# Tuning a helical minibinder against TrbM

The starting design was a 64-residue minibinder that laid two helices against the conjugal transfer protein TrbM from Limnohabitans. Every structure and every effect on binding described here was computed rather than measured.

Target sequence: MFRKSLIIWTLGVTVLIPPAQAQAALDGDEKLACEALLCLAASTRPAECVPSIRKYFSISFRLFKDTLRGRLNFLNLCPVVTLPHMQSFKNALVNGAGRCDAASINQANYQGDMDSGFRVENVMPSYCVAYFGNGLVQSGAPVYVGEPQFGGHWVEAKDYAVALQEYTAMRARQAAQAVSADQP

Starting binder: MSREEIEDREEEKKEEMLEELKEMAEELKKKGDEKKAKIFEEMAKLMEDIIKHHREMRRRRRRR

Computed backbone of the complex, before any changes:
């Protein structure tokens, strides 16, 4: 009775071998590509997203068209992209992810020179229109505050009320200064 | 749109994605494609963690 129980316990340890096979099926860039598809679309990201996001944005070449192609090829490693609605989602991510937060749009829309002055245009880039227009993208679009000729800029939707108050106060100070400068 | 409406819509989209991943995993199991089915199961697990994280961030915000 005692001896057969010891033999059963030692044989039970060998049942753990199958997990190594599952780990081998899940390693490499295929897994990272699948995780990146979900993580790039997320409005808030748990720590489990860090490896896939880091891998995705590490794909960078001197010509931006080559960067887009490299990132597209990476996401194509995930079998989920063979589904029809996933093709448009994948394309929206490659063109828009990392480029459509308020700071990125402000940078992309920044224009002018020292002679004509600098401004941020209030027309959303087309790749961001496509990005936020995709039904699977989970973040909200930034919102423009003010007018381009008067220091307007993009902010995240959650920050709009505060940004509008700050912009209005700045405009009021500018109006007061313009009146003072016209006084003899 | 209010922040609550935005977050509700975002949560609904996450839940729809989760259900689709589970359905695709089951379809692939029925077709005998165990490798692809496993991948979709793992994506579903990550999507659950994303949803949990989203809900935790909403809960912390409401407590203020």
């Amino acid at each position: 009775m005692f001896r057969k129980s010891l033999i059963i316990w030692t044989l039970g340890v060998t049942v753990l071998i199958p997990p190594a096979q599952a780990q081998a099926a899940l390693d490499g860039d295929e897994k990272l590509a699948c995780e990146a598809l979900l993580c790039l679309a997320a409005s808030t990201r748990p720590a489990e997203c860090v490896p896939s996001i880091r891998k995705y944005f590490s794909i960078s070449f001197r010509l931006f068209k080559d960067t887009l192609r490299g990132r597209l090829n990476f996401l194509n490693l995930c079998p989920v992209v063979t589904l029809p609605h996933m093709q448009s989602f994948k394309n929206a991510l490659v063109n828009g992810a990392g480029r459509c937060d308020a700071a990125s749009i402000n940078q992309a829309n920044y224009q002018g020179d020292m002679d004509s002055g600098f401004r941020v245009e209030n027309v959303m880039p087309s790749y961001c229109v496509a990005y936020f227009g995709n039904g699977l993208v989970q973040s909200g679009a930034p919102v423009y505050v003010g007018e381009p000729q008067f220091g307007g800029h993009w902010v995240e939707a959650k920050d709009y009320a505060v940004a509008l108050q700050e912009y209005t106060a700045m405009r009021a100070r500018q109006a007061a200064q313009a009146v003072s400068a016209d006084q003899p | 749109m209010s922040r609550e409406e935005i977050e509700d819509r975002e949560e609904e989209k996450k839940e729809e994605m989760l259900e689709e991943l589970k359905e695709m995993a089951e379809e692939l199991k029925k077709k005998g494609d165990e490798k692809k089915a496993k991948i979709f199961e793992e994506m579903a697990k990550l999507m659950e963690d994303i949803i949990k994280h989203h809900r935790e961030m909403r809960r912390r915000r409401r407590r203020r």

On helix 1, the binder's Glu10 and Lys14 hydrogen-bonded to target Ser43, and its Glu20 to target His85. Binder Met17 rested against the target's Leu38, Phe89 and Leu136. Helix 2 ran from the target's Pro79 and Val80, across its Leu38, to its Thr44–Pro46 loop. Each round began from the working design, meaning the best so far, and was compared with it.

## Helix 2 over the target's Leu38 and Val80

Round 1 made the substitution L46K, and the predicted hold on the target became much looser. Binder Leu46 had lain against the target's Glu35 and Leu38, whereas the lysine variant could not be placed reliably. Despite the nearby glutamate, this spot probably needed nonpolar cover more than a positive charge.

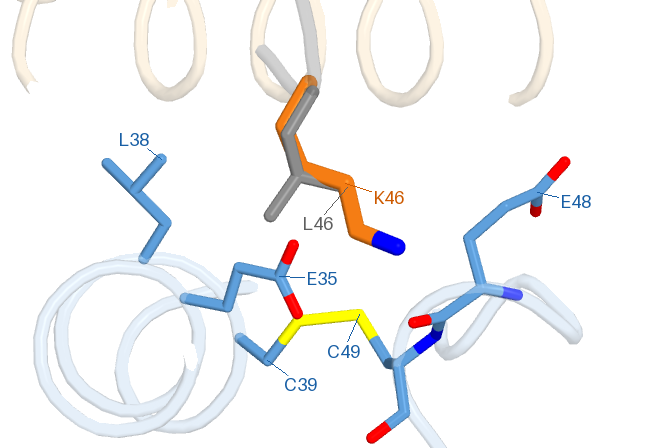
L46K beside target Glu35, Leu38 and Glu48, with the old side chain in gray, the new one in orange and target residues in blue. Dashes in these pictures mark polar contacts in a single prediction; the text counts only contacts that most of the models share.

In round 2, the computed call for L46F was a large gain. The phenylalanine kept the leucine's contacts with target Glu35 and Leu38 and also reached Cys39, Glu48 and Cys49. Its broad, flat ring seems to have filled nonpolar space that leucine left open. Binder Ile39 also picked up target Leu26, although binder Leu21 drew away from target Leu38. L46F was carried forward.

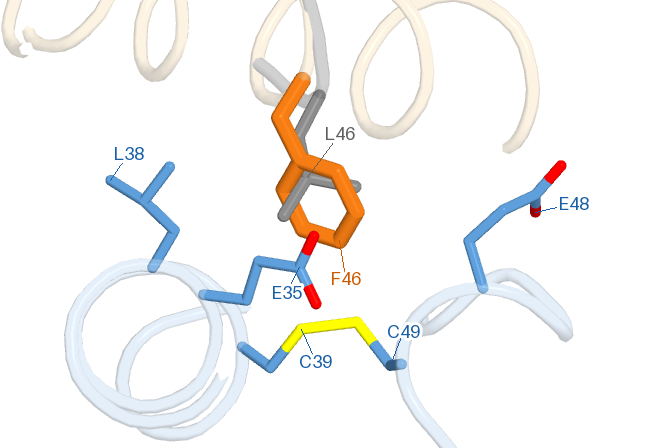
L46F among target Glu35, Leu38, Cys39, Glu48 and Cys49.

Round 3 tried F40Y, and the predicted effect on binding was negative. Both rings touched the target's Val80 and Leu83, so the contacts did not explain the drop. The added hydroxyl may have been costly to bury among hydrocarbon side chains. Phe40 stayed.

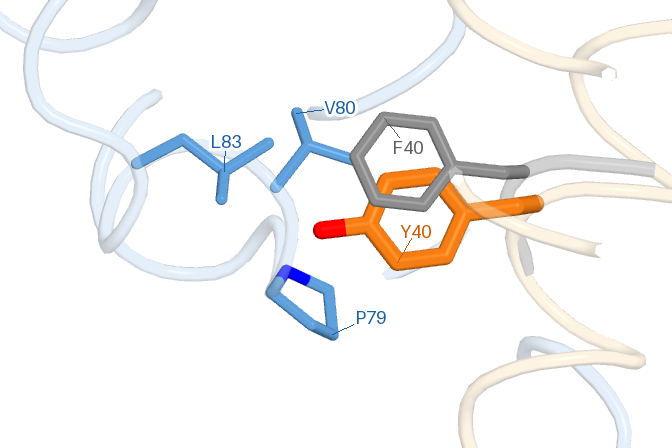
F40Y near target Pro79, Val80 and Leu83.

Round 4 brought F46S, with a large predicted loss of affinity. The ring had spanned the target's Glu35, Leu38, Cys39, Glu48 and Cys49, and without it no dependable binding position emerged. A small, polar serine presumably left that surface uncovered, so Phe46 remained.

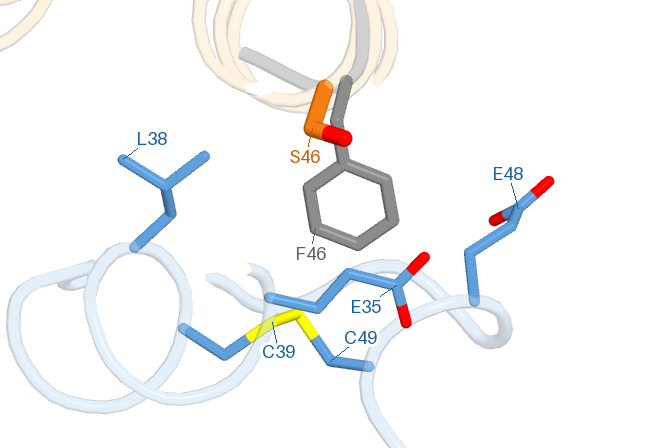
F46S laid onto the earlier design's pose, with target Glu35, Leu38, Cys39, Glu48 and Cys49.

Round 5 combined F40K and F46W, and the variant looked like a far worse binder in the prediction. Its placement was too uncertain to read new contacts from. Lysine may have brought charge into the patch at target Val80 and Leu83, or tryptophan may have been too bulky beside target Leu38 and Cys39. The blame could not be divided, and neither was kept.

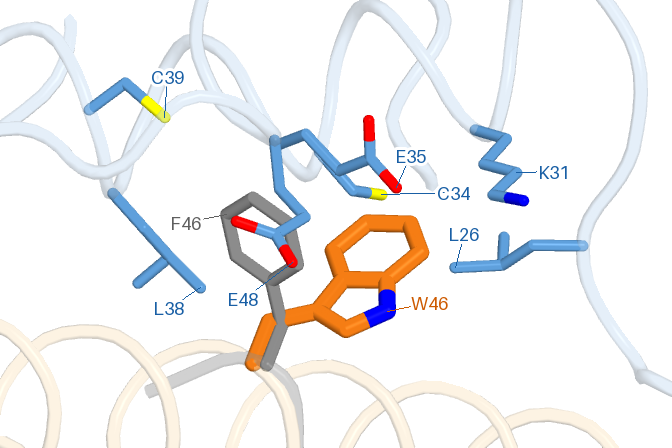
F46W laid onto the earlier design's pose, near target Cys34, Glu35, Leu38 and Cys39.

## Helix 1 beside the target's Ser43 and Gln138

The change in round 6 was E10M, which sharply loosened the modelled hold. Binder Glu10 had hydrogen-bonded to target Ser43, while methionine only grazed target Gln138. Three more hydrogen bonds disappeared: binder Lys13 to the backbone of target Val137, binder Lys14 to target Ser43, and binder Glu20 to target His85. A nonpolar side chain at this polar edge may have unsettled much of helix 1, and Glu10 was retained.

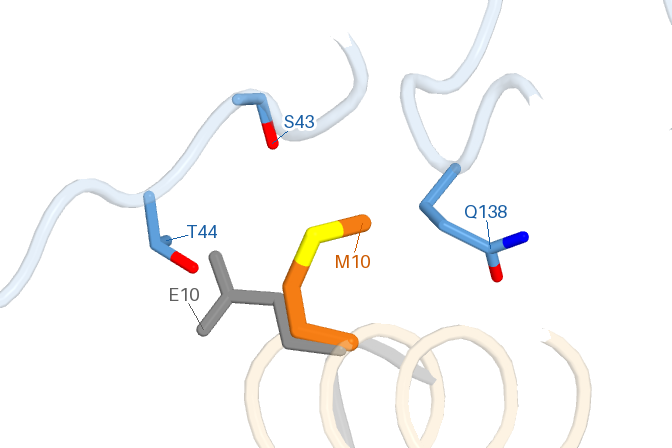
E10M near target Ser43, Thr44 and Gln138, with the old binder laid onto the new pose.

For K14S in round 7, the predicted call was a gain. The lysine had hydrogen-bonded to target Ser43 and Gln138, and serine kept only the Gln138 bond. Binder Glu10 lost its bond to target Ser43 too, while binder Ile39 gained contact with target Val80. Fewer hydrogen bonds thus accompanied a better result, perhaps because a short, uncharged side chain let the helices settle more comfortably. Ser14 joined the working design.

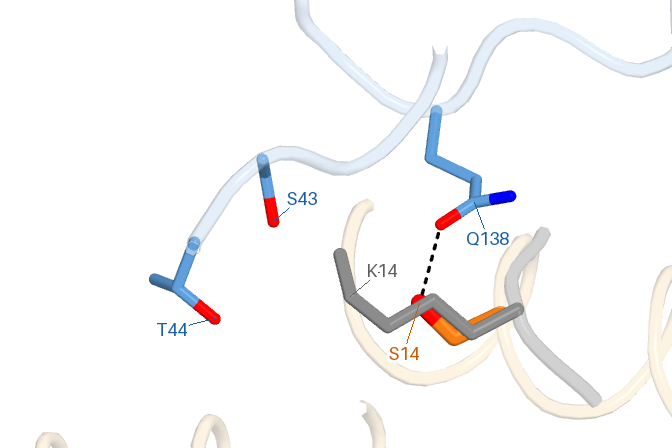
K14S beside target Ser43, Thr44 and Gln138.

## The rim and the target's His85 patch

Round 8 paired R3Y with I39V, and the computed effect on binding was neutral. Tyrosine still touched target Lys158, without arginine's like charge. Valine, one carbon shorter than isoleucine, held on to target Leu26 and Pro79 but fell short of Val80. A benefit and a cost may have cancelled, or both may have mattered little. Neither was adopted.

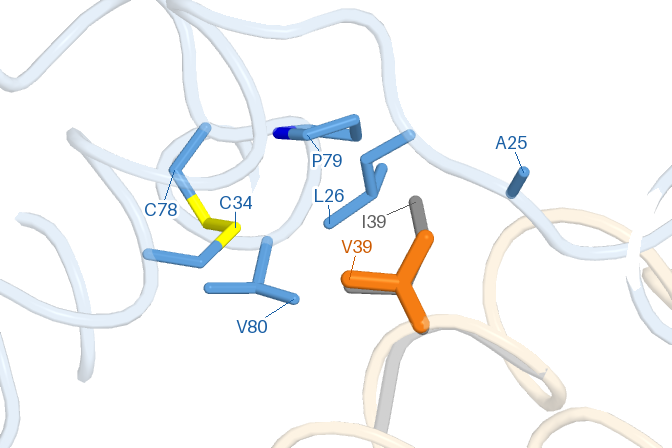
I39V near target Leu26, Pro79 and Val80.

Round 9 tested E42F, for which no change in affinity was predicted. The glutamate had touched target Ala25 and Leu26, and the ring instead met Leu26, Lys31 and Glu35. An aromatic group apparently earned little on this partly charged rim, so Glu42 stayed.

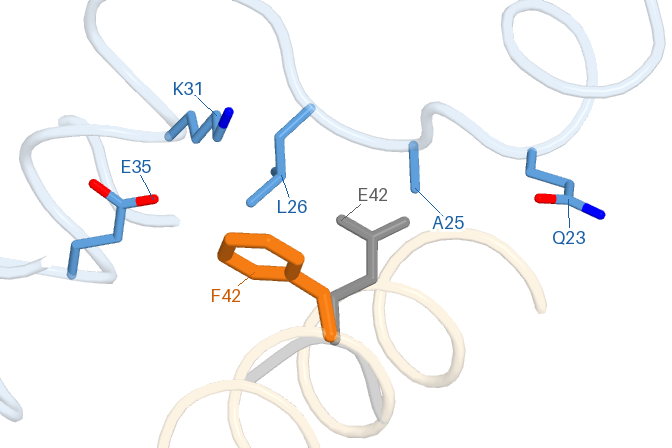
E42F beside target Ala25, Leu26, Lys31 and Glu35.

In round 10, the variant carrying E20Y and M47Q was predicted to be a better binder than the working design. By then, binder Glu20 only brushed target Leu136. Tyrosine hydrogen-bonded to target His85 and lay against His85, Met86 and Leu136, a mixed surface that suits a ring with a polar tip. Binder Met47 had rested on target Leu38, whereas glutamine made only glancing contact with Leu38 and Gln138. The tyrosine offered the more obvious explanation, but neither substitution was tested alone. Both were carried forward.

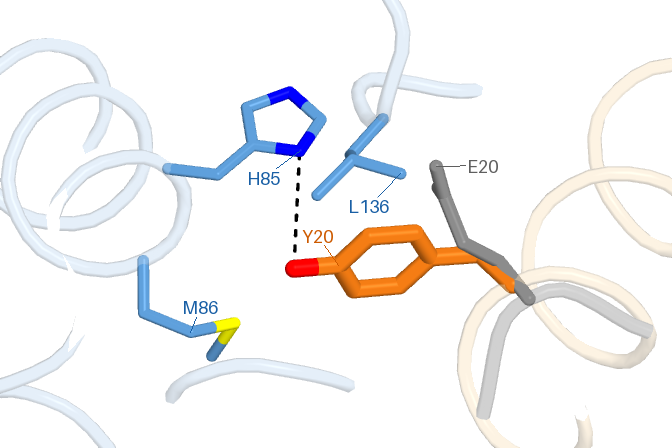
E20Y against target His85, Met86 and Leu136.

Round 11 introduced M17L, leaving the modelled hold neither tighter nor looser. Leucine preserved the contacts with target Leu38 and Leu136 but lacked methionine's reach to Phe89. Nonpolar cover of the first two seemed sufficient. Met17 remained.

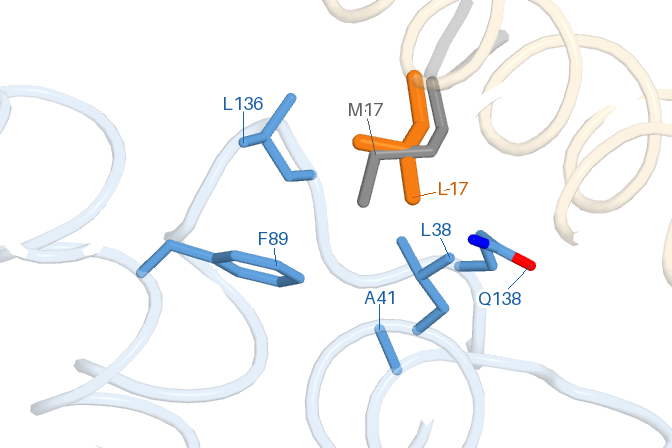
M17L among target Leu38, Phe89 and Leu136.

## Around the target's Leu83 and the flanking loops

The computed call for L28I in round 12 was no change. Both isomers only skimmed target Leu83, so moving the branch point probably altered little. The contacts of binder Lys36 with target Val80 and binder Phe40 with target Met86 lapsed without evident cost. Leu28 stayed.

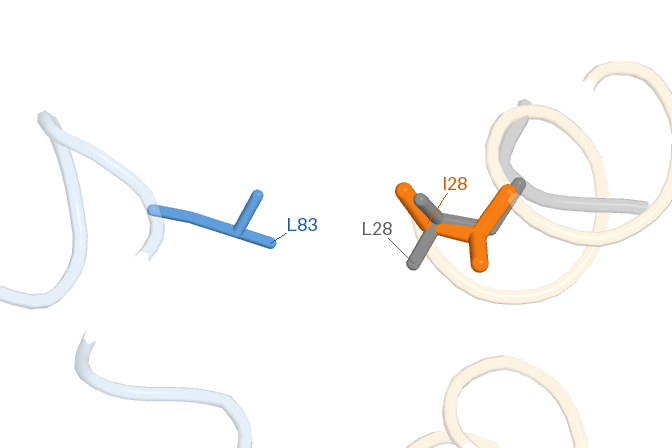
L28I next to target Leu83.

Round 13 combined K36I and H53Y, with a neutral predicted effect. Isoleucine traded the lysine's contact with target Val80 for faint ones with Pro79, Val80 and Thr82. Tyrosine covered the target's Thr44, Arg45 and Pro46 just as histidine had, which suggested that either ring could lie along this loop. The pair was not kept.

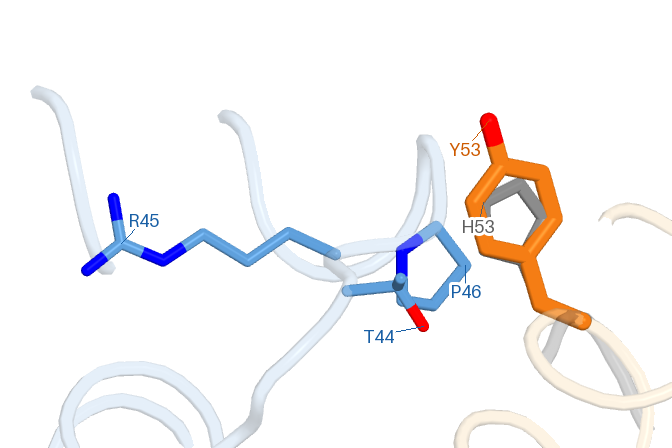
H53Y along target Thr44, Arg45 and Pro46.

Round 14 made L21K and L28D together, and the predicted outcome was a large loss of affinity. The variant had no trustworthy placement, although the two leucines had made only marginal contact with target Leu38 and Leu83, respectively. They may have belonged to the core between the binder's own helices, where charges would disturb the fold. Either substitution could have been responsible, and both leucines were retained.

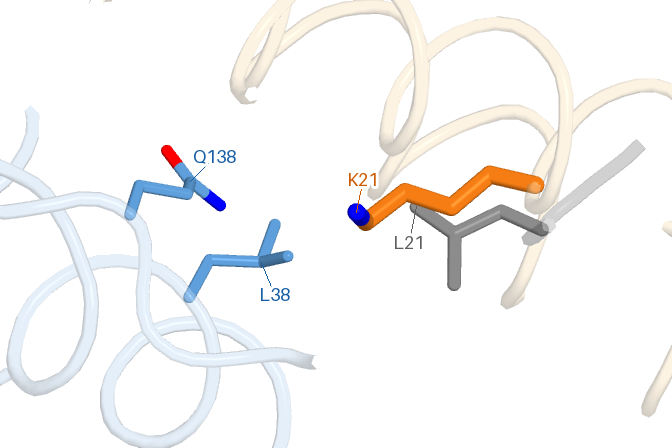
L21K near target Leu38 and Gln138.

In round 15, the K36R variant looked like neither a better nor a worse binder in the model. Arginine kept the lysine's contact with target Val80, reached Leu83 and hydrogen-bonded to Thr82. Such a bond, if exposed, would compete with water, which may be why it added nothing discernible. Lys36 stayed.

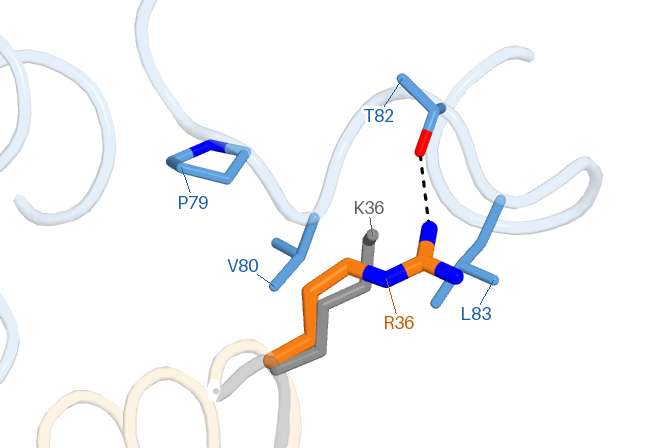
K36R beside target Val80, Thr82 and Leu83.

The change in round 16 was E10Q, and the predicted hold was about the same. Glutamine rested against target Ser43 as glutamate had, so the negative charge appeared dispensable. Set beside E10M, this suggested that polarity mattered more, though methionine had been tested in an earlier design. Glu10 remained.

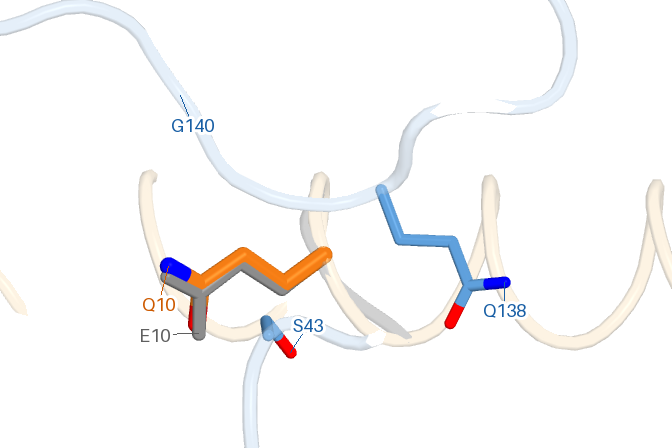
E10Q near target Ser43, Gln138 and Gly140.

Round 17 paired E10T with K38Y, and the computed call was no change. Threonine, shorter but still polar, only lightly touched target Ser43 and Gln138. Binder Lys38 had hydrogen-bonded to the backbone of target Gln23 and touched Ala25, while tyrosine lay on Ala24 instead. Binder Glu42 also lost its bonds to the backbone of target Ala25 and Leu26, hinting that these rim interactions contributed little. Neither substitution was adopted.

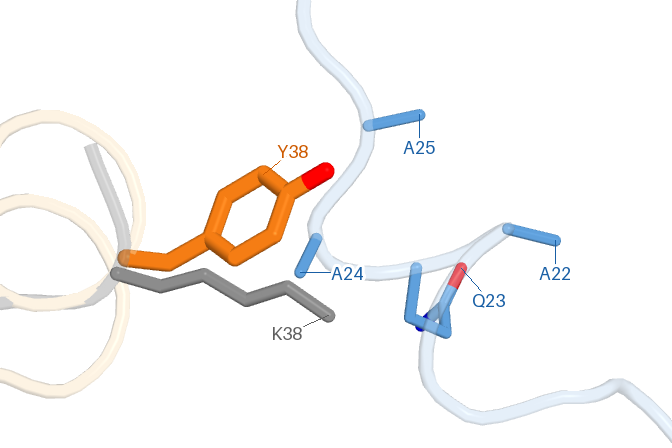
K38Y beside target Gln23, Ala24 and Ala25.

In round 18, the predicted effect of F40L was neutral. Leucine kept the phenylalanine's contacts with target Val80 and Leu83 but missed Met86, while binder Leu28 closed in on target Leu83. With leucine tolerated and tyrosine penalized, the position seemed to need a fully nonpolar side chain more than a ring. Phe40 stayed.

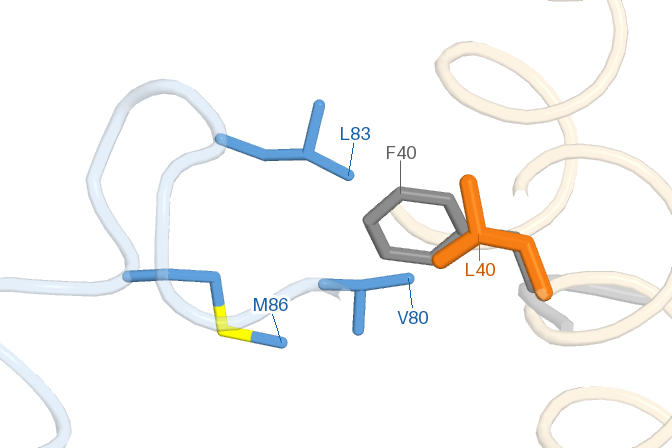
F40L near target Val80, Leu83 and Met86.

## The resulting design

The best design overall came from round 10 and carried K14S, E20Y, L46F and M47Q. It was predicted to bind far better than the starting design, with a confidently modelled interface.

Final binder: MSREEIEDREEEKSEEMLEYLKEMAEELKKKGDEKKAKIFEEMAKFQEDIIKHHREMRRRRRRR

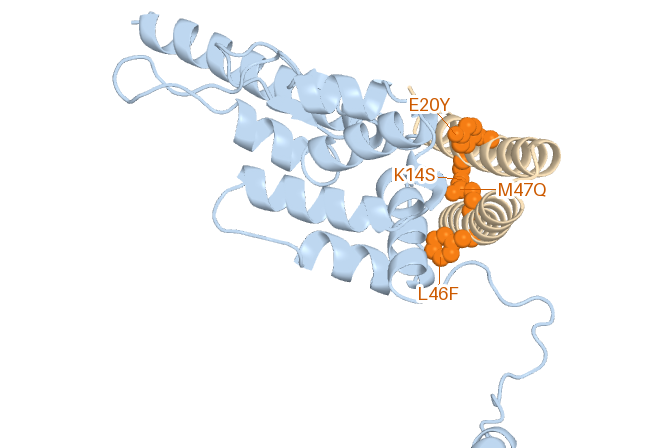
The whole final complex, with the target in pale blue, the binder in pale orange and the side chains that differ from the start as orange spheres.

## What TrbM wants from a binder

The predictions favored a nonpolar center around the target's Leu38. The clearest preference was at binder position 46, where phenylalanine reached across to target Cys39 and Cys49 and far outdid leucine. Binder Met17, Met43 and Ile50 also covered target Leu38, with leucine serving equally well at 17. Binder position 40 favored phenylalanine or leucine against target Val80 and Leu83.

Along helix 1, the predictions favored a polar side chain at binder position 10 and serine over lysine at 14, next to target Gln138. Tyrosine at binder position 20, against target His85, Met86 and Leu136, was favored in combination with glutamine at 47. The substitutions tried at binder rim positions 3, 36, 38, 42 and 53, several only in pairs, brought no predicted benefit.

The binder choices that the predictions argued against were lysine or serine at 46, tyrosine at 40, methionine at 10, and the pairs F40K with F46W and L21K with L28D. That last pair suggested preserving the binder's likely core leucines even where they hardly meet the target.